# Substitutions in a minibinder against a DMP19 domain protein

The target is a bacterial DNA mimic protein DMP19 C-terminal domain-containing protein.

Target sequence: MGIPNRTLSDYQQAWEKLVDKGFSNYESMTPAERIWFNLQTLLDTVDNGGLISHYYNTDADRNRETIEDLIVFGFPELADLLLSINAWFPGGHPSLDIEERNDAISNWAEGQYDSLLEEFDNRFYAMETALESALVNHIEQKGLN

Starting binder sequence: ESRRVRLNKEEREIAREFWREFFEILREIRDLINDPTVSDEDKEDLRALRRFLLLFIDFFFKFFFEFLRALRQ

Modelled complex:
């Protein structure tokens, strides 16, 4: 086993093809493709605004699958962060309708979850290098590049 | 460099406020569309604006974060 010195950006062309597939025909993804799609989407989104950003945009349409993929991929601690935030929504999960999700978020008391979100973001960031390395190995082992 | 670039705490707080404002605008549009005192013509313009904002929502998220990172400089 070598020490990987590649990052997800080294697979950008294959990533763009996968994103096109995810946008147009997500249901046809293999399990290996789905893990890459959902988990890199999560990584990128959290970098751009923290865990709450997953819920503000269309990423949370696949919230359940993303949690499943984190657990299967060996990152249950990250899945627990999403599950903890999900519990703040009516019914214990975010709506598949982005406006309904955002209406729910708007009903939270101002600042109610700010400290928890900061803690959760820091816990996510602490595992980002491990998650990225695992995804790079996954791409290479499954021949997805 | 290939390392991941992320927003810092202050930038994330700015991004969350942007999101709150963005969806406040969408809620106001929705309220006006349902307001019986608003003309049908204005409601059609508001529906078109709502469709545009929702269609490009992921683009706005990505572009705004790239813009914030550029301003960090």
């Amino acid at each position: 086993m070598g020490i990987p010195n590649r990052t997800l950006s080294d697979y950008q062309q294959a990533w763009e093809k996968l994103v096109d597939k995810g946008f147009s025909n997500y249901e046809s993804m293999t399990p290996a493709e789905r893990i890459w799609f959902n988990l890199q989407t999560l990584l990128d989104t959290v970098d751009n605004g923290g865990l709450i950003s997953h819920y503000y945009n269309t990423d949370a349409d696949r919230n359940r699958e993303t949690i499943e993929d984190l657990i299967v991929f060996g990152f249950p601690e990250l899945a627990d962060l999403l599950l903890s935030i999900n519990a703040w929504f009516p019914g214990g999960h975010p709506s598949l309708d982005i406006e309904e999700r955002n209406d729910a978020i708007s009903n939270w008391a101002e600042g109610q979850y700010d400290s928890l979100l900061e803690e959760f973001d820091n816990r996510f960031y602490a595992m980002e290098t491990a998650l990225e390395s695992a995804l790079v190995n996954h791409i290479e082992q499954k021949g997805l590049n | 460099e290939s390392r991941r670039v992320r927003l810092n705490k202050e930038e994330r707080e700015i991004a969350r406020e942007f999101w709150r404002e963005f969806f406040e605008i969408l809620r106001e549009i929705r309220d006006l569309i349902n307001d019986p005192t608003v003309s049908d013509e204005d409601k059609e313009d508001l529906r078109a604006l709502r469709r545009f904002l929702l269609l490009f929502i992921d683009f706005f998220f990505k572009f705004f974060f790239e813009f914030l990172r550029a301003l960090r400089q």

All structures here are computed models of binder and target, and all outcomes are predictions drawn from them, not measurements.

Trial 1. The binder's arginine 4 is changed to leucine. Arg4, in the N-terminal loop, forms salt bridges with target Asp44 and Asp47 and lies against Leu43 and Glu132. The substitution is likely to be very detrimental to binding relative to the starting design, and no reliable complex emerges. Leucine cannot pair with carboxylates, so this acidic patch probably needs a positive charge.

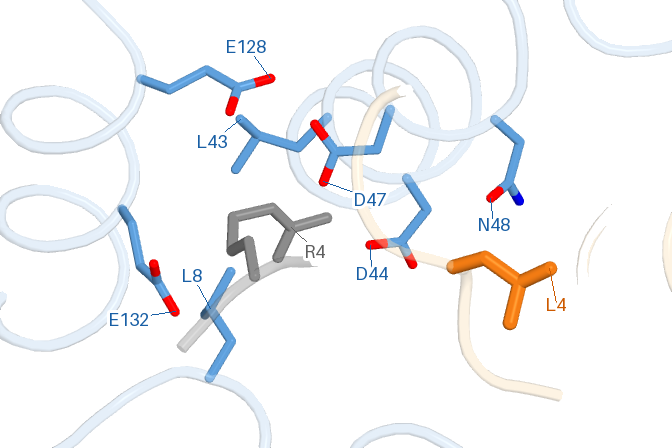
Arginine 4 to leucine near target Asp44, Asp47 and Glu132, with the old side chain gray, the new one orange and target residues blue. Each close-up shows one of several predicted models, with close polar atoms joined by dashes; the text counts only contacts that most of the models share.

Trial 2. Binder arginine 30 becomes asparagine and phenylalanine 61 becomes isoleucine. Arg30, in helix 1, pairs with target Glu99 and Asp103, while Phe61, in helix 2, grazes target Asn57. The model estimates that binding falls sharply, with no dependable placement of the binder. Losing the salt bridges is a plausible cause, but neither substitution is tested alone.

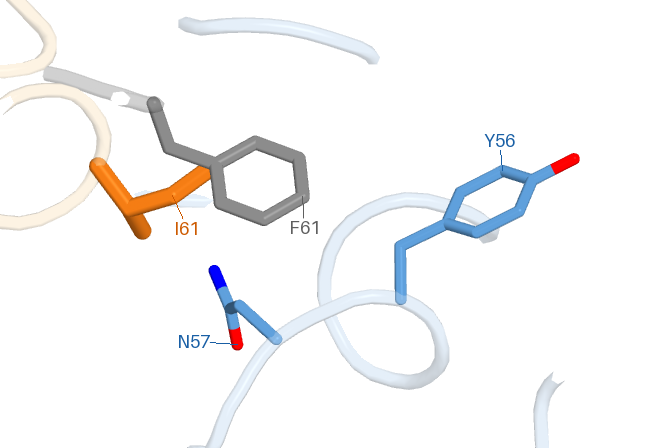
Phenylalanine 61 to isoleucine, with target Tyr56 and Asn57.

Trial 3. Binder arginine 6 becomes lysine and phenylalanine 23 becomes leucine. Arg6, in the loop, touches target Asp47 and Tyr125 and pairs with Glu128. The helix 1 Phe23 rests against target Tyr56, Ile98 and Asn102. The variant is dropped, as it is predicted to bind far worse, and its position is uncertain. Lysine preserves the charge, so the lost aromatic ring is the likelier, though unproven, cause.

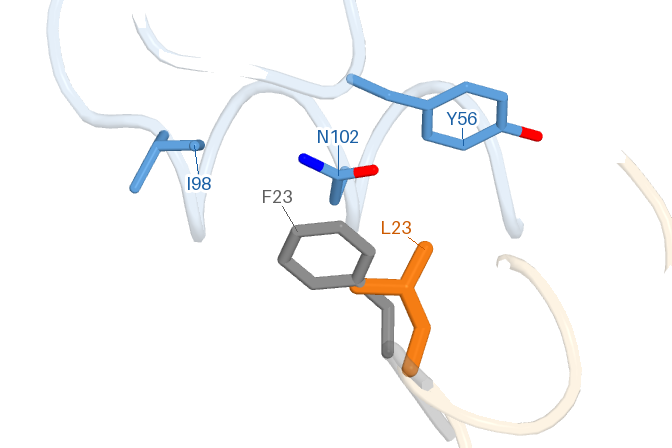
Phenylalanine 23 to leucine, with target Tyr56, Ile98 and Asn102.

Trial 4. Binder serine 2, a loop residue that brushes target Thr7, becomes lysine. Predicted affinity is similar to that of the starting design, which is retained. Lys2 forms a salt bridge with target Asp10, while binder Phe23 loses contact with target Tyr56. An ion pair on a flexible terminus may be worth little, or the changes may cancel.

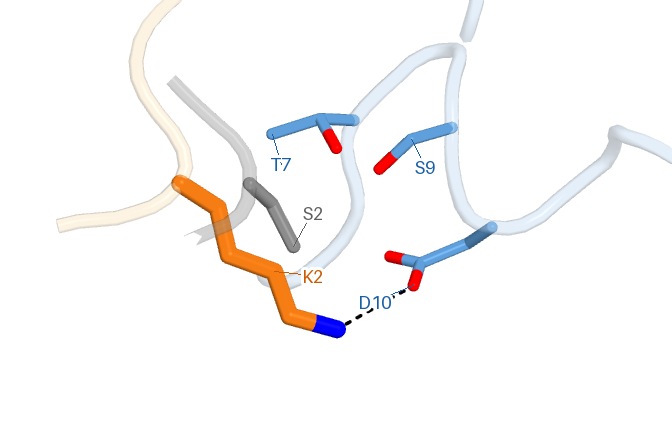
Serine 2 to lysine, with target Thr7, Ser9 and Asp10.

Trial 5. Binder phenylalanine 23, which meets target Tyr56, Ile98 and Asn102, becomes methionine. This is likely to be strongly detrimental to binding, and the model finds no convincing arrangement. Methionine is hydrophobic but flexible, which suggests that the site depends on a rigid, flat ring.

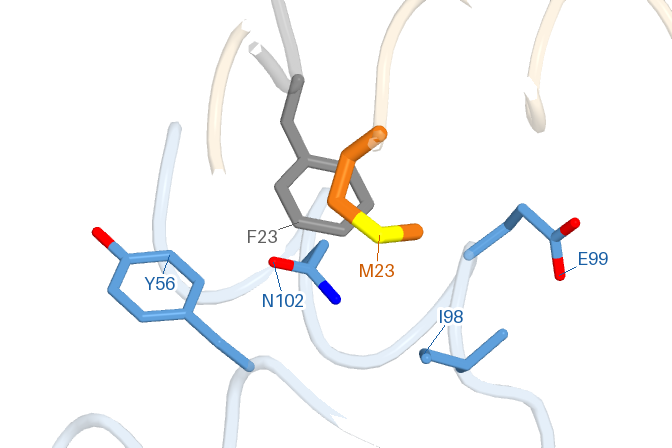
Phenylalanine 23 to methionine, with target Tyr56, Ile98, Glu99 and Asn102.

Trial 6. Binder lysine 9 becomes arginine, together with phenylalanine 23 to methionine. Lys9, in helix 1, lies against target Glu118, and binder Phe23 has the contacts just described. The model estimates greatly diminished binding, again without a trustworthy complex. Methionine alone suffices for such a loss, so little is learned about Arg9 except that it offers no rescue.

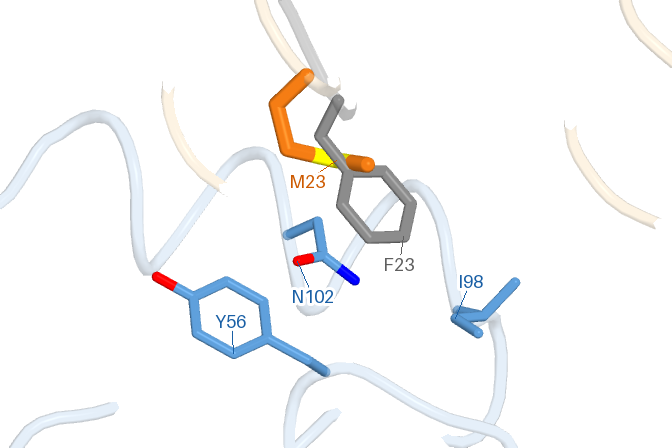
Phenylalanine 23 to methionine, with target Tyr56, Ile98 and Asn102.

Trial 7. Binder tryptophan 19 becomes phenylalanine and phenylalanine 65 becomes leucine. Trp19, in helix 1, contacts target Tyr56, and Phe65, in helix 2, contacts target Asn48. The variant is predicted to bind worse and is set aside. Phe19 still reaches target Tyr56, but Leu65 only skims target Asp44 and Asn48. Binder Phe23 also leaves target Tyr56, and binder Arg12 loses its salt bridge to target Glu118. The smaller side chains may loosen the fit, though their effects cannot be separated.

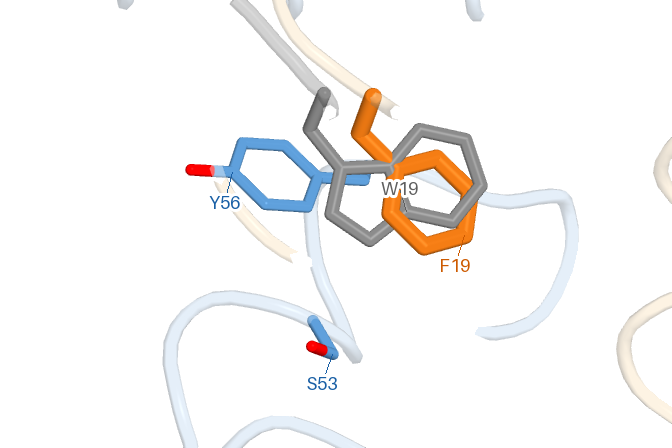
Tryptophan 19 to phenylalanine, with target Ser53 and Tyr56.

Trial 8. Binder arginine 20, in helix 1 and only lightly touching target Tyr56, becomes lysine. Predicted affinity is higher, and this becomes the best design so far. Lys20 makes glancing contact with target Tyr56 and Glu110, and binder Arg16 moves from target Ile52 to Tyr56. The slimmer lysine may leave its neighbour more room, but these small changes do not clearly explain the gain.

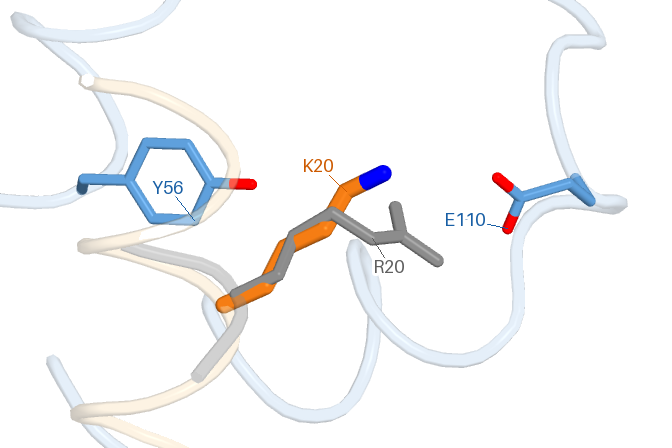
Arginine 20 to lysine, with target Tyr56 and Glu110.

Trial 9. Binder phenylalanine 23 becomes methionine, now in the Lys20 design, where the ring contacts target Tyr56, Ile98 and Asn102. Relative to the best design so far, this is likely to be highly detrimental to binding. Met23 retains only target Tyr56. The binder shifts, and its Leu7 loses a backbone-to-backbone hydrogen bond with target Asp47. The ring therefore appears to help position the whole binder.

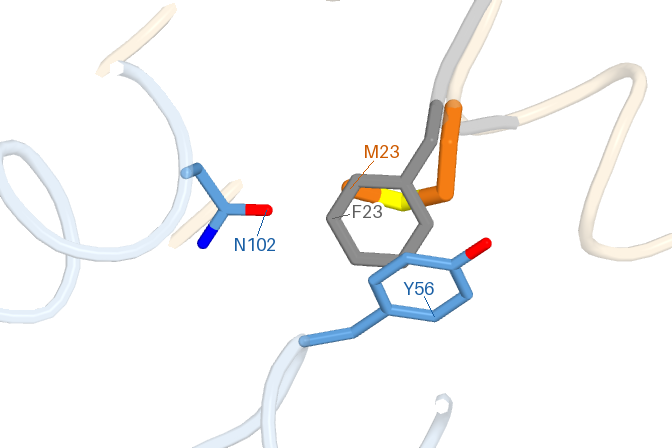
Phenylalanine 23 to methionine, with target Tyr56 and Asn102.

Trial 10. Binder aspartate 58 becomes glycine. Asp58, in helix 2, hydrogen-bonds to target Thr58 but sits near the like charge of target Asp59. The model estimates essentially unchanged binding, and the substitution is not carried forward. Gly58 only brushes target Asn57, while binder Arg16 gains contact with target Ile52 and a hydrogen bond to Tyr56. Relief of repulsion may offset the bond lost with the aspartate.

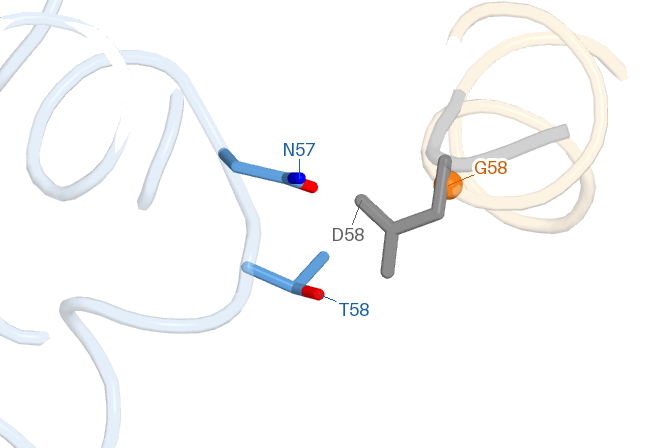
Aspartate 58 to glycine, with target Asn57 and Thr58.

Trial 11. Binder lysine 62, in helix 2 and without persistent target contact, becomes valine. The variant is dropped, with weaker predicted binding. Val62 likewise makes no lasting contact, so the contacts do not explain the loss. Valine's poor fit in helices, or the removal of positive charge near an acidic target, could contribute.

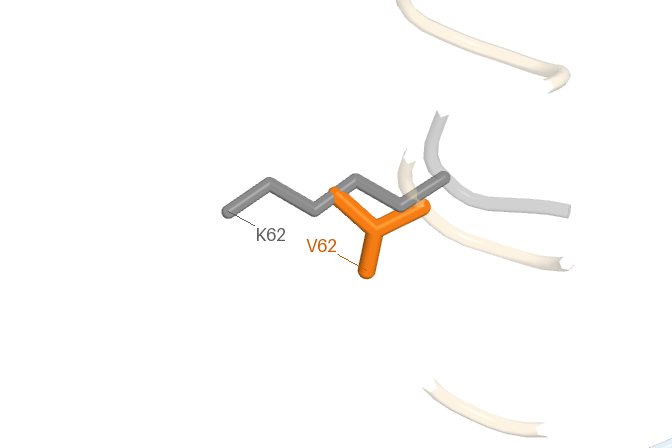
Lysine 62 to valine, with no target residue close enough to draw.

Trial 12. Binder arginine 6 becomes lysine and aspartate 58 becomes tyrosine. Arg6 contacts target Asp47, Tyr125 and Glu128, and Asp58 bonds to target Thr58 beside Asp59. Predicted affinity is higher than for the best design so far, and both substitutions are carried forward with Lys20. Lys6 keeps target Tyr125 and the Glu128 salt bridge. Tyr58 settles against target Val19, Phe23 and Phe37 and hydrogen-bonds to the backbone of the first two. Reaching this hydrophobic patch plausibly drives the gain, although neither substitution is isolated.

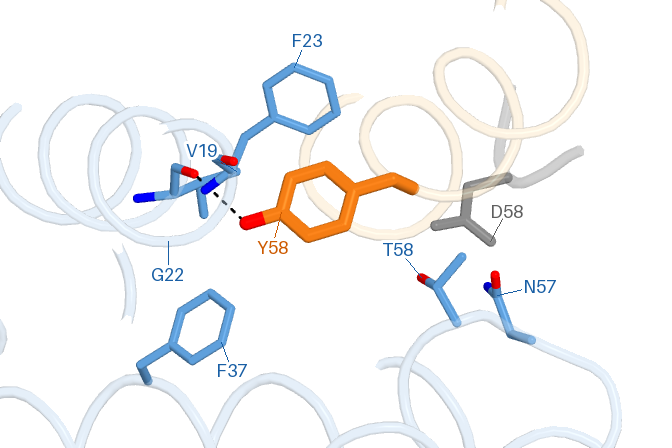
Aspartate 58 to tyrosine, with target Val19, Phe23, Phe37 and Thr58.

Trial 13. Binder lysine 62 becomes valine and glutamate 66 becomes serine. In the current design, Lys62 lies along target Val19, Phe37 and Thr41, pairs with Asp59 and makes a backbone hydrogen bond with Trp15. Glu66, also in helix 2, has no stable contact. The pair is likely to be severely detrimental to binding. Neither new residue engages the target, and binder Trp19, Leu26 and Leu54 lose contacts. Valine lacks lysine's reach and charge, and trial 11 also implicates it, but Ser66 may contribute.

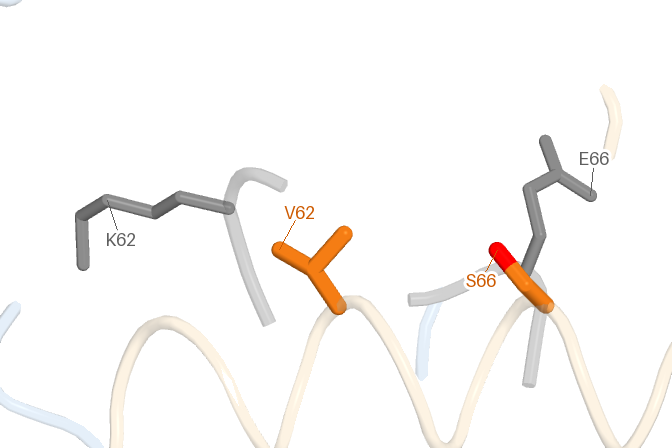
Lysine 62 to valine and glutamate 66 to serine, with no target residue close enough to draw.

Trial 14. Binder valine 5 becomes lysine and tyrosine 58 becomes glycine. Val5, in the loop, grazes target Asp47, while Tyr58 occupies the patch of target Val19, Phe23 and Phe37. The model estimates a large fall in binding. Lys5 remains peripheral, Gly58 makes no steady contact, and binder Arg4 loses some packing. Glycine was tolerated in place of aspartate, so the loss probably reflects what tyrosine adds, though a role for Lys5 is not excluded.

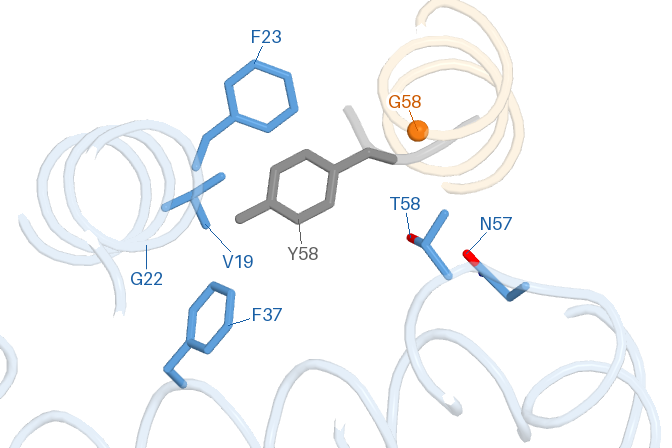
Tyrosine 58 to glycine, with target Val19, Phe23 and Phe37.

Trial 15. Binder phenylalanine 63, which sits in helix 2 against target Glu16 and Val19, becomes glutamine. The variant is predicted to bind much worse and is discarded. Gln63 does not hold the target, and the helix 1 residues Arg12, Trp19 and Leu26 lose interactions too. A polar amide seems a poor replacement for a ring covering the target's valine.

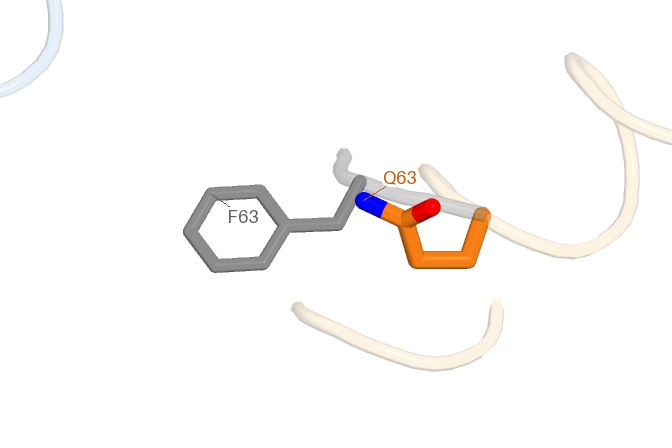
Phenylalanine 63 to glutamine, with no target residue close enough to draw.

Trial 16. Binder serine 2 becomes lysine and leucine 26 becomes isoleucine. Ser2 now brushes target Thr129, and Leu26, in helix 1, leans on target Glu99. Predicted affinity is similar to that of the best design so far, and neither substitution is kept. Lys2 skims target Thr7 and Ser9, and Ile26 preserves the Glu99 contact. This fits a loosely held terminus and an exchange between similar hydrophobic side chains.

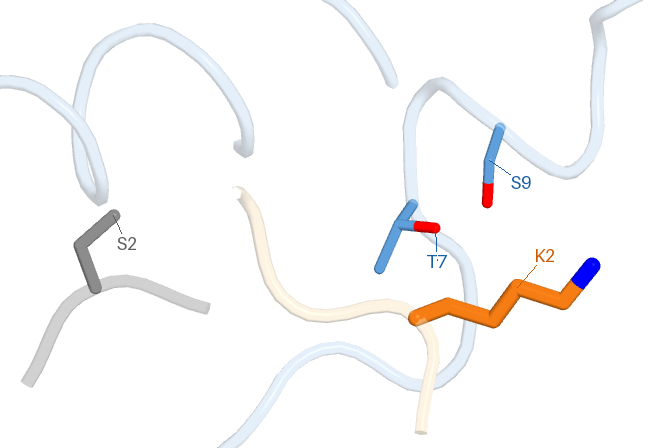
Serine 2 to lysine, with target Thr7 and Ser9.

Trial 17. Binder leucine 26 becomes asparagine and isoleucine 57 becomes threonine. Leu26 contacts target Glu99. Ile57, in helix 2, lies against target Asn57 and Thr58, with a backbone hydrogen bond to the former. The combination is likely to be very harmful to binding, and no reliable complex is obtained. Both substitutions make hydrophobic positions polar, which may weaken the interface or the packing between the binder's helices. Either could be responsible.

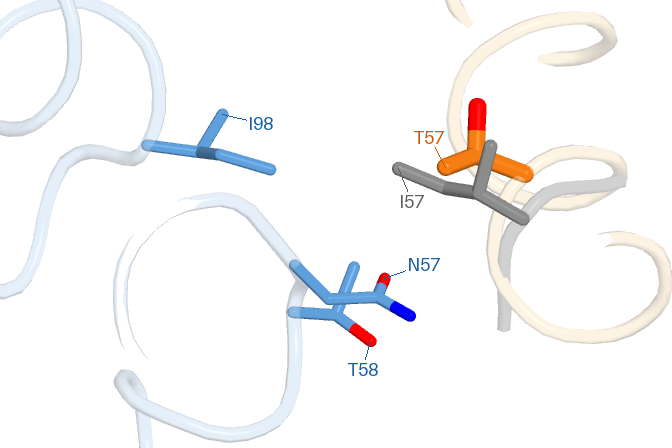
Isoleucine 57 to threonine, with target Asn57, Thr58 and Ile98.

Trial 18. Binder lysine 6, which touches target Tyr125 and pairs with Glu128, becomes proline. The model estimates diminished binding, and the substitution is not retained. Pro6 contacts target Asp47 and Tyr125 but cannot form the salt bridge, and binder Arg30 loses its own to target Glu99. New polar contacts from binder Lys20 and Arg69 apparently do not compensate. Position 6 seems to favor a positive charge, and proline may also constrain the loop.

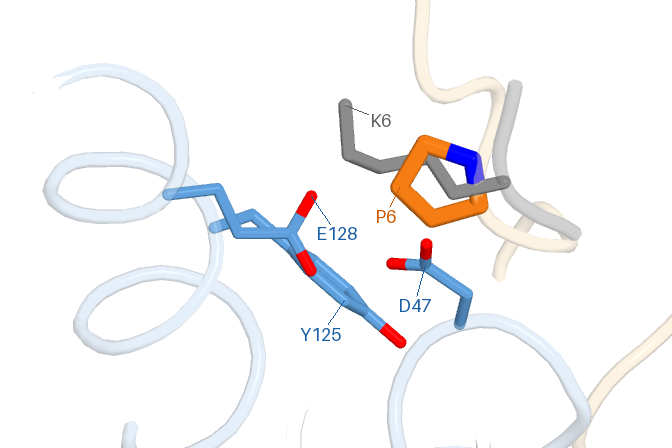
Lysine 6 to proline, with target Asp47, Tyr125 and Glu128.

The best design overall is that of trial 12, which combines arginine 6 to lysine, arginine 20 to lysine and aspartate 58 to tyrosine. Its interface is modelled with confidence, and it is predicted to bind far better than the starting design.

Final binder sequence: ESRRVKLNKEEREIAREFWKEFFEILREIRDLINDPTVSDEDKEDLRALRRFLLLFIYFFFKFFFEFLRALRQ

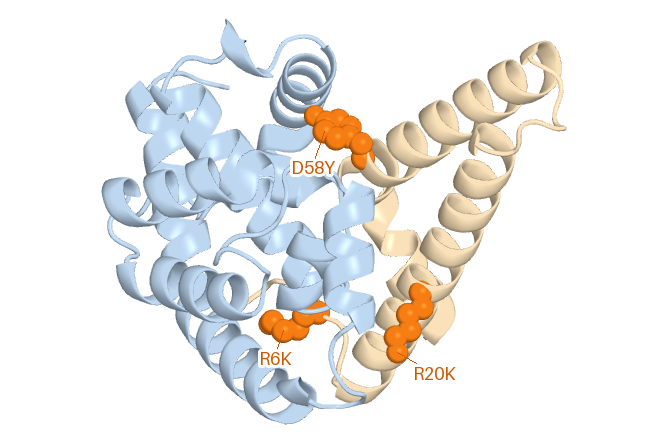
The final complex, with the target pale blue, the binder pale orange and side chains that differ from the start as orange spheres.

Against this target, the predictions favor long, positively charged side chains facing its acidic residues. Binder Arg4 serves target Asp44, Asp47 and Glu132, and lysine or arginine at position 6 serves target Glu128. Binder Lys9, Arg12, Arg16, Arg30 and Arg50 form further salt bridges, although none is tested alone. Lysine is preferred to arginine at position 20, while added charge at position 2 brings no predicted gain.

The predictions also favor aromatic rings at the target's hydrophobic patches. Binder Phe23 covers target Tyr56, Ile98 and Asn102, with binder Trp19 alongside. Binder Tyr58 and Phe63 gather around target Val19, where binder Lys62 supplies both a long nonpolar stem and a charge for target Asp59. The changes to avoid are removing the charge at binder positions 4, 6 or 62, replacing the rings at 23, 58 or 63 with flexible, tiny or polar side chains, and making 26 and 57 polar together.